# Shaping a minibinder for a bacterial HMA domain

The target, a bacterial HMA domain-containing protein, poses a problem of mixed chemistry: acidic, basic, polar and nonpolar side chains lie close together on its helices and loops. A binder must cover this surface while compensating polar groups for the water they lose.

Target sequence: MAIKTVKVPNISCSHCTNTIERELKELNGILAVKAEKESQQVTIEWQESTTTWIAITDLLKEIGYPAENH

Starting minibinder, 83 residues: SNFAGVSAAEVRAFKAEAERLAREARRRGLSDREARRLIHRRGIERGLREVADALILVLFPSPDYPPEIQREAQAFLDELLAQ

The predicted pose of the binder on its target:
Amino acid sequence: MAIKTVKVPNISCSHCTNTIERELKELNGILAVKAEKESQQVTIEWQESTTTWIAITDLLKEIGYPAENH
Amino acid sequence: SNFAGVSAAEVRAFKAEAERLAREARRRGLSDREARRLIHRRGIERGLREVADALILVLFPSPDYPPEIQREAQAFLDELLAQ
């Protein structure tokens, strides 16, 4: 199991955080997701045997919320 | 930015497009996730990412979210369309 917190500078509102949490939670292998509006941080816990950090960051790019420094 | 320089006419046109994409996806048997990805991609292409996010919350409600999240998304859209 792995956990990472990354900054997502495109977060500006509550529907931004809802989009990120909804889409990431549907990726196989995601155990938990929390997006914070004020800090622009997303904390992701995942099962390394099921998914990869690259798959997670690719999904964030696809939905318009690329992670900073990934 | 989705807000700066975005007209109500652009938002209205995209809203109609997103509603059409959602209906077409349902008719074709696409999953809700696939439909949401189509709308996300189209929103990004048009510079309307936040509008797409709000539209998706309205068009694809989830029992996992409190009703106020949908109301906030609708209020955001209404504000943009009133410009």
């Amino acid at each position: 199991m792995a956990i990472k917190t990354v900054k997502v500078p495109n977060i500006s509102c509550s529907h931004c955080t809802n989009t990120i949490e909804r889409e990431l939670k549907e990726l196989n292998g995601i155990l938990a997701v929390k997006a914070e509006k004020e800090s622009q941080q997303v904390t992701i816990e995942w099962q390394e045997s099921t998914t990869t950090w690259i798959a997670i960051t690719d999904l964030l790019k696809e939905i318009g919320y690329p992670a900073e420094n990934h | 930015s989705n807000f700066a320089g975005v007209s109500a006419a652009e938002v209205r046109a995209f809203k109609a497009e997103a509603e059409r994409l959602a209906r077409e996806a349902r008719r074709r048997g696409l999953s809700d996730r696939e439909a949401r990805r189509l709308i996300h991609r189209r929103g990004i292409e048009r510079g309307l990412r936040e509008v797409a996010d709000a539209l998706i919350l309205v068009l694809f409600p989830s029992p996992d979210y409190p009703p106020e999240i949908q109301r906030e998304a609708q209020a955001f859209l209404d504000e943009l369309l009133a410009q």

All structures and binding effects described here are computed predictions rather than laboratory measurements. Mutations are always in the binder, and each design is made from and compared with the working design, the best so far.

## Around the target's histidine

Q: Does the L57→R design hold the target more tightly?

A: Seemingly not; its predicted grip loosens. On binder helix 3, leucine rests against target H15, whereas arginine only grazes target N18. Losing that packing may explain the decline.

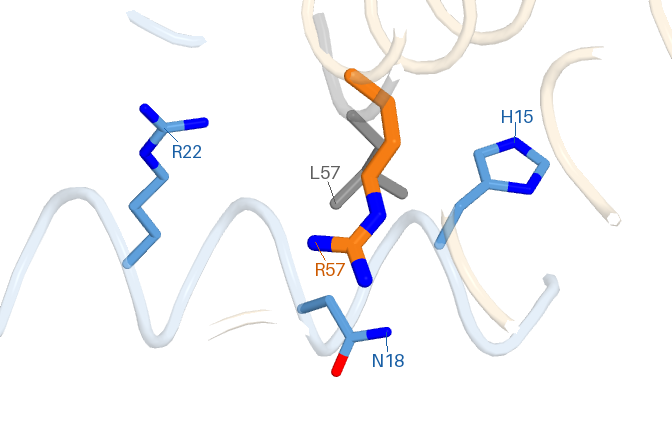
L57→R near target H15, N18 and R22, with the old side chain gray, the new one orange and target residues blue. Only one of the repeated predictions is pictured each time, with dashes for its possible hydrogen bonds; the text follows the consensus of the predictions, so the two can differ.

Q: What is the expected binding outcome of F76→D?

A: Probably improved binding. On binder helix 4, a phenylalanine lying against target H15 gives way to an aspartate that hydrogen-bonds to it, suggesting that this histidine suits a polar partner here. Binder N2 and R37 also gain packing. This becomes the working design.

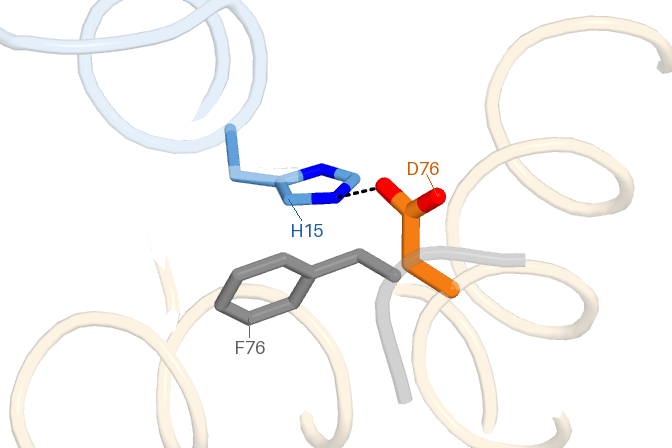
F76→D beside target H15.

Q: Is D53→E likely to harm binding?

A: Yes, the predicted harm is large. Aspartate on binder helix 3 touches target H15 and hydrogen-bonds to target T19 and Y65. Glutamate keeps the tyrosine bond but loses the threonine bond and histidine contact. The charge is unchanged, so the extra length probably fits poorly.

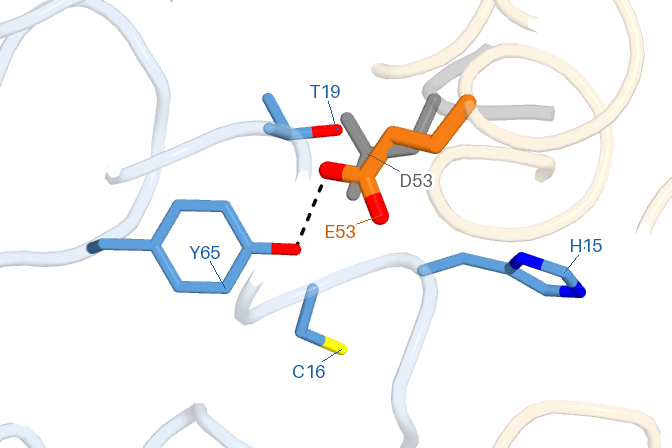
D53→E among target H15, C16, T19 and Y65.

Q: After R41→Y and D76→F, how well does the binder bind?

A: Much less well, by prediction. Tyrosine on binder helix 2 settles against target E62, which arginine only brushes, while phenylalanine gives up the hydrogen bond to target H15. Undoing the earlier gain probably contributes, but the tyrosine's share is unknown.

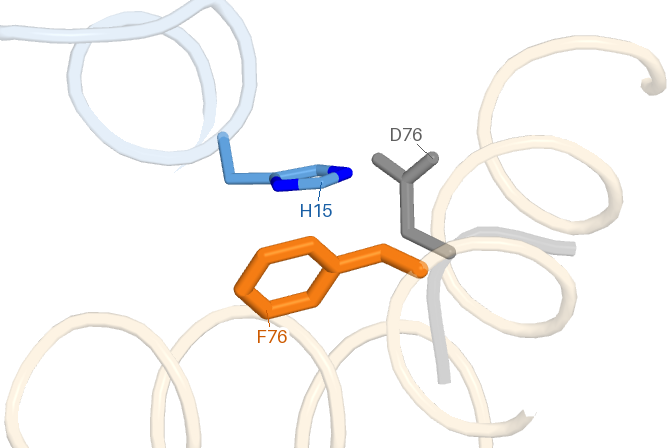
D76→F beside target H15.

## The target's loops and neighboring helix

Q: Does N2→Y tighten the binder's hold?

A: Seemingly not; the modelled grip stays similar. Asparagine in the binder's opening loop lies against target C13, while tyrosine only skims target C13 and H15. That contact appears dispensable, and the working design stays as it is.

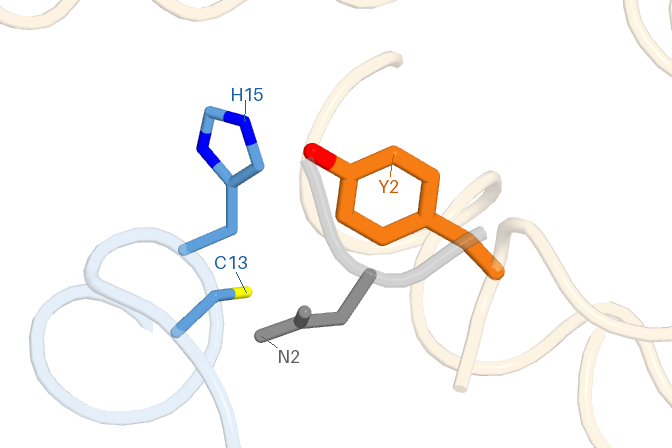
N2→Y near target C13 and H15, with the old binder laid onto the new pose.

Q: What is expected of R49→E?

A: Probably greatly diminished binding. Arginine on binder helix 3 lies against target N10, G64 and Y65, hydrogen-bonding to the asparagine's backbone and to the tyrosine. Glutamate retains only packing against target Y65, and binder R37 and I44 lose contact with target I63. A shorter side chain that cannot donate hydrogen bonds seems unable to bridge these loops.

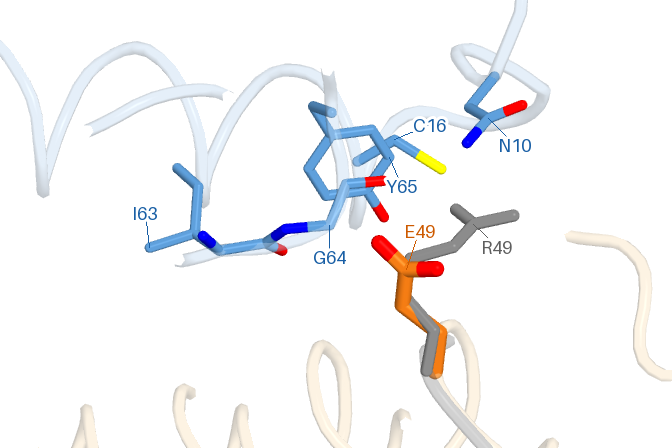
R49→E among target N10, C16, I63, G64 and Y65.

Q: Is L57→K likely to be harmful?

A: No, it is predicted to be neutral. Leucine now has only glancing contacts, whereas lysine meets target H15 and N18 and hydrogen-bonds to target T19 and the H15 backbone. The cost of stripping water from lysine may offset these gains. Leucine stays.

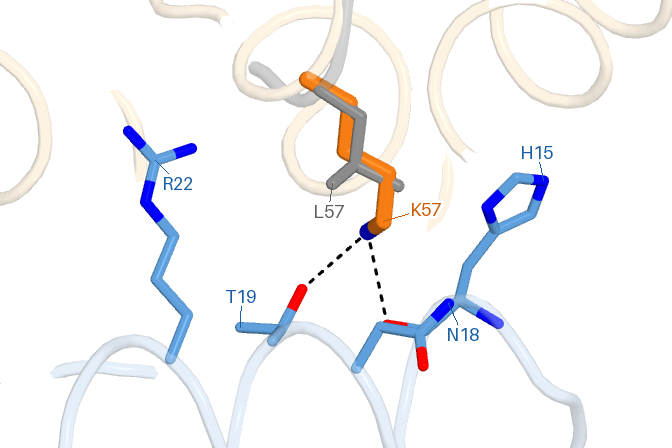
L57→K near target H15, N18, T19 and R22.

## The charged patch

Q: After R33→E and R37→I, how does binding fare?

A: It is predicted to weaken. Both sit on binder helix 2. Glutamate brings negative charge close to target E23 and E26, while isoleucine loses the salt bridges to target E23 and E62, although binder H40 gains a bond to target E23. Poorer charge matching is a plausible cause, but neither mutation is tested alone.

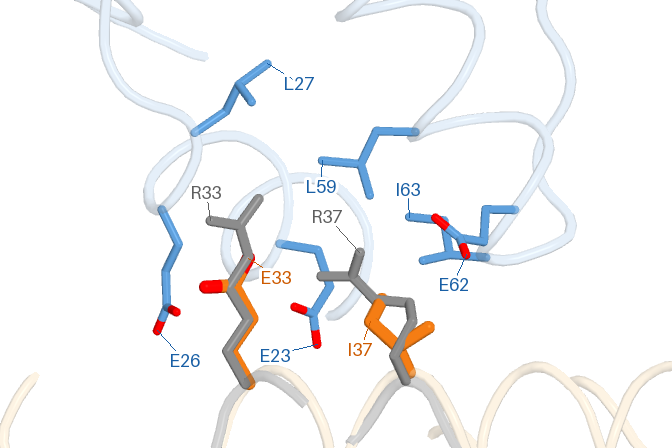
R33→E and R37→I near target E23, E26, E62 and I63.

Q: Does the R33→K design hold on more tightly?

A: Seemingly not; its computed grip stays similar. Arginine only skirts target E23, E26 and L27, and lysine just reaches target E26. Keeping the charge at this peripheral position apparently changes little, and the mutation is not retained.

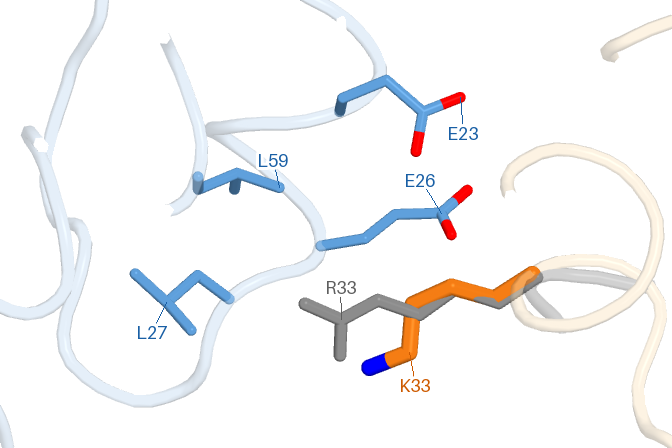
R33→K near target E23, E26, L27 and L59.

Q: What is the expected outcome of R33→L with F60→Q?

A: Probably unchanged binding. Leucine leans against target E26, while binder R37 loses its salt bridge to target E62. Binder loop position 60 keeps its hydrogen bond to target R22, presumably because that bond uses the binder's backbone. Neither mutation is carried forward.

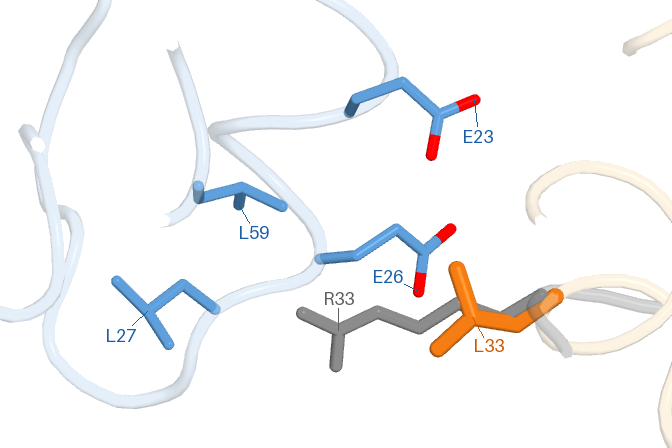
R33→L near target E23, E26, L27 and L59.

Q: Are R41→E and F60→D likely to harm binding?

A: Yes, a large loss is predicted. Aspartate trades the backbone hydrogen bond to target R22 for a salt bridge, while glutamate puts a like charge beside target E62. Binder R33 gains salt bridges, but binder I44, E50 and Y65 lose contacts. Repulsion and a disturbed fit may outweigh the new charge pairs.

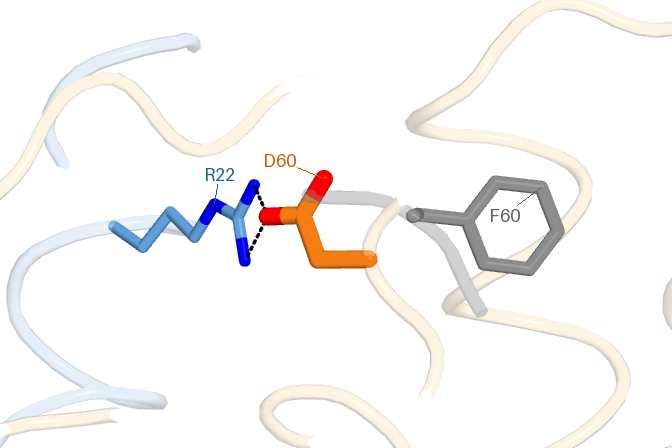
F60→D beside target R22.

Q: After R37→L and Y65→Q, how well does the binder bind?

A: Better than before, by prediction. Leucine still touches target E62 but gives up the salt bridges to target E23 and E62, and binder H40 now hydrogen-bonds to target E23. In the binder's loop, glutamine stays against target R22 but loses tyrosine's bonds to the target backbone. The histidine's new bond may help, yet it also appears with R33→E and R37→I, so the contacts do not fully explain the gain. Both mutations join the working design.

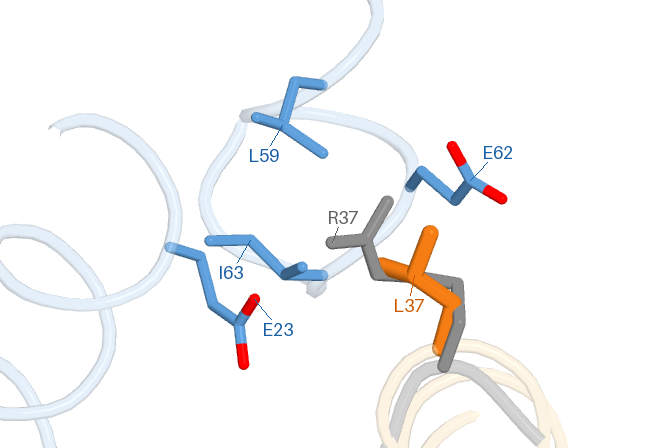
R37→L among target E23, L59, E62 and I63.

## Across the central face

Q: Do R33→G and D53→E tighten the hold?

A: Seemingly not; the predicted grip loosens sharply. Glycine gives up packing against target E26, and glutamate again loses the target T19 bond and H15 contact. Binder R49 also lets go of target N10. Given its effect alone, D53→E could account for much of this.

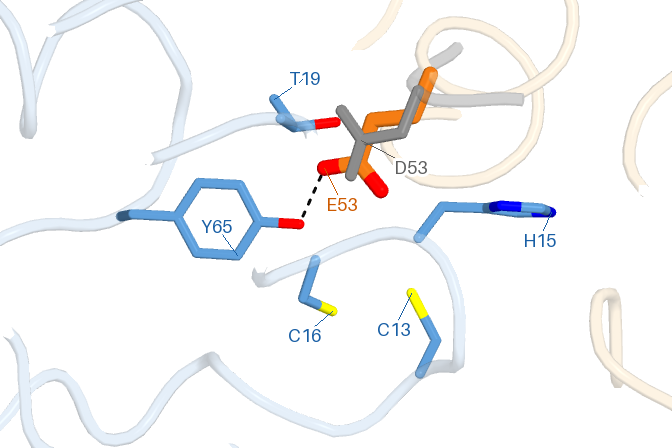
D53→E near target H15, C16, T19 and Y65.

Q: What is expected of H40→R with I56→E?

A: Probably diminished binding. On binder helix 2, arginine exchanges histidine's bond to target E23 for bonds to target T19 and the I63 backbone. On helix 3, glutamate replaces a scarcely engaged isoleucine and may repel nearby target E23. Binder I44 also loses its packing against target I63 and G64. Either mutation could be responsible.

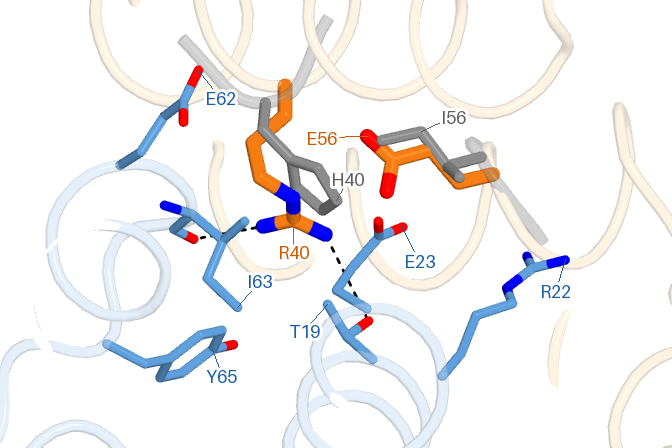
H40→R and I56→E near target T19, R22, E23 and I63.

Q: Is D53→E with L57→E likely to be harmful?

A: Yes, strongly so in the predictions. Binder E57 gains hydrogen bonds to target H15 and N18, but binder E53 again misses its bond to target T19, and binder H40 releases target E23. Position 53 keeps its histidine contact this time, pointing to the lost threonine bond as the recurring problem.

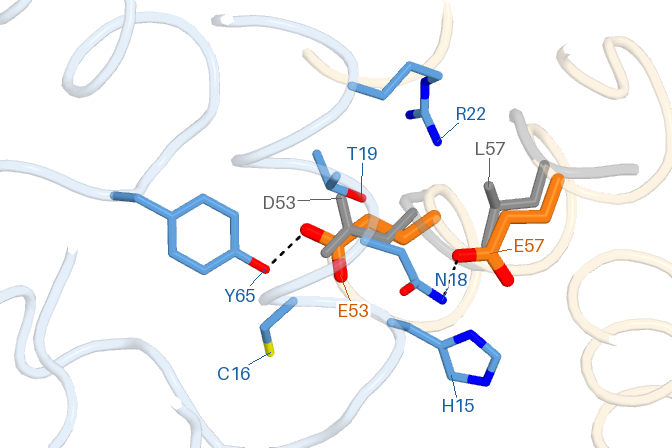
D53→E and L57→E near target H15, N18, T19 and Y65.

Q: After R49→A, how does binding fare?

A: It is expected to be weaker. Alanine has no lasting target contact, leaving behind arginine's packing and hydrogen bonds around target N10, G64 and Y65. No negative charge is introduced here, which suggests that arginine's own contacts matter.

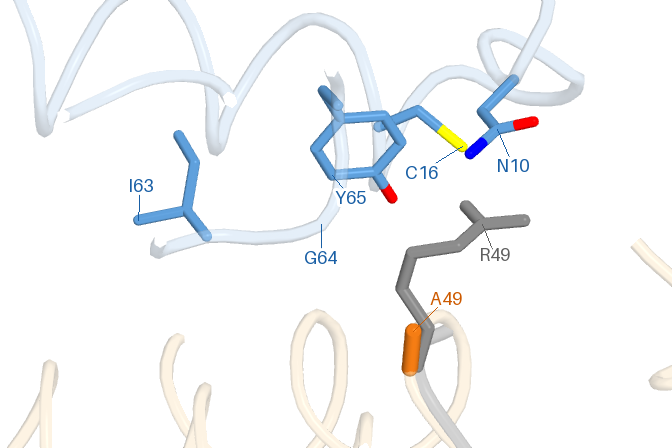
R49→A near target N10, G64 and Y65.

Q: Does the design with S62→A and D76→R hold on more tightly?

A: Seemingly not; its modelled grip loosens. Binder loop position 62 only brushes target R22 either way. Arginine loses aspartate's hydrogen bond to target H15, and binder F3, H40 and R49 also shed contacts. D76→R is the likelier cause, though it is not tested alone.

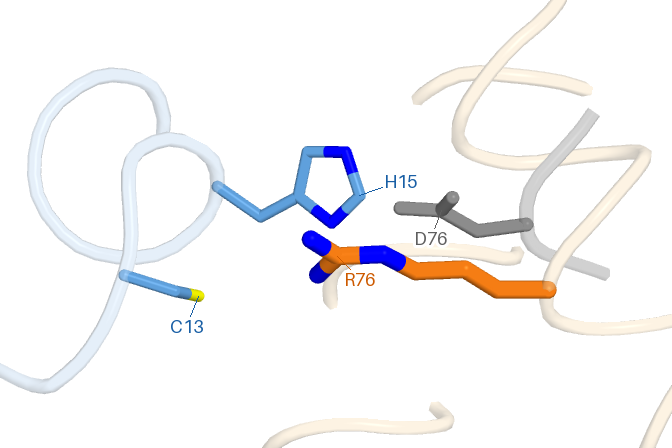
D76→R near target C13 and H15.

## The whole interface

The best design carries R37→L, Y65→Q and F76→D. It is predicted to bind far better than the start, with a confidently modelled interface.

Final sequence: SNFAGVSAAEVRAFKAEAERLAREARRRGLSDREARLLIHRRGIERGLREVADALILVLFPSPDQPPEIQREAQADLDELLAQ

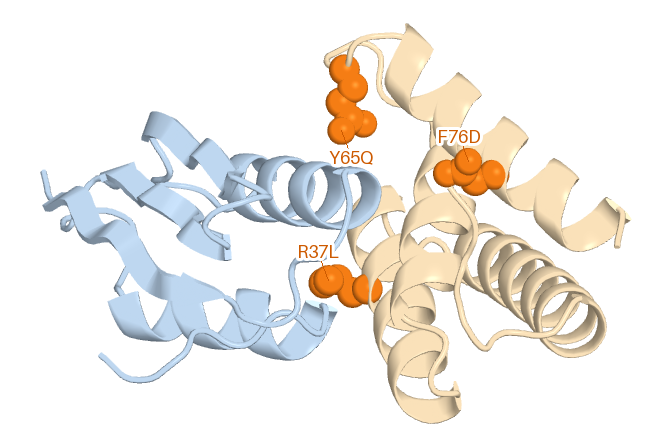
The final complex, with the target pale blue, the binder pale orange and side chains that differ from the start as orange spheres.

The predictions favor a binder with closely fitted polar contacts: a short aspartate at 53 for target T19 and Y65, a long arginine at 49 bridging target N10 and Y65, and an aspartate at 76 for target H15. Around these, the best design sets binder R36, H40 and R41 against the target's glutamates and binder I44 against target I63. Leucine at 37 and glutamine at 65 are supported only as a pair, while binder positions 2, 33, 57 and 60 tolerate some substitutions.

The predictions argue against lengthening binder D53 or replacing binder R49 or D76. Less certainly, since the evidence comes from paired mutations, they also disfavor placing acids beside target E23, E26 or E62.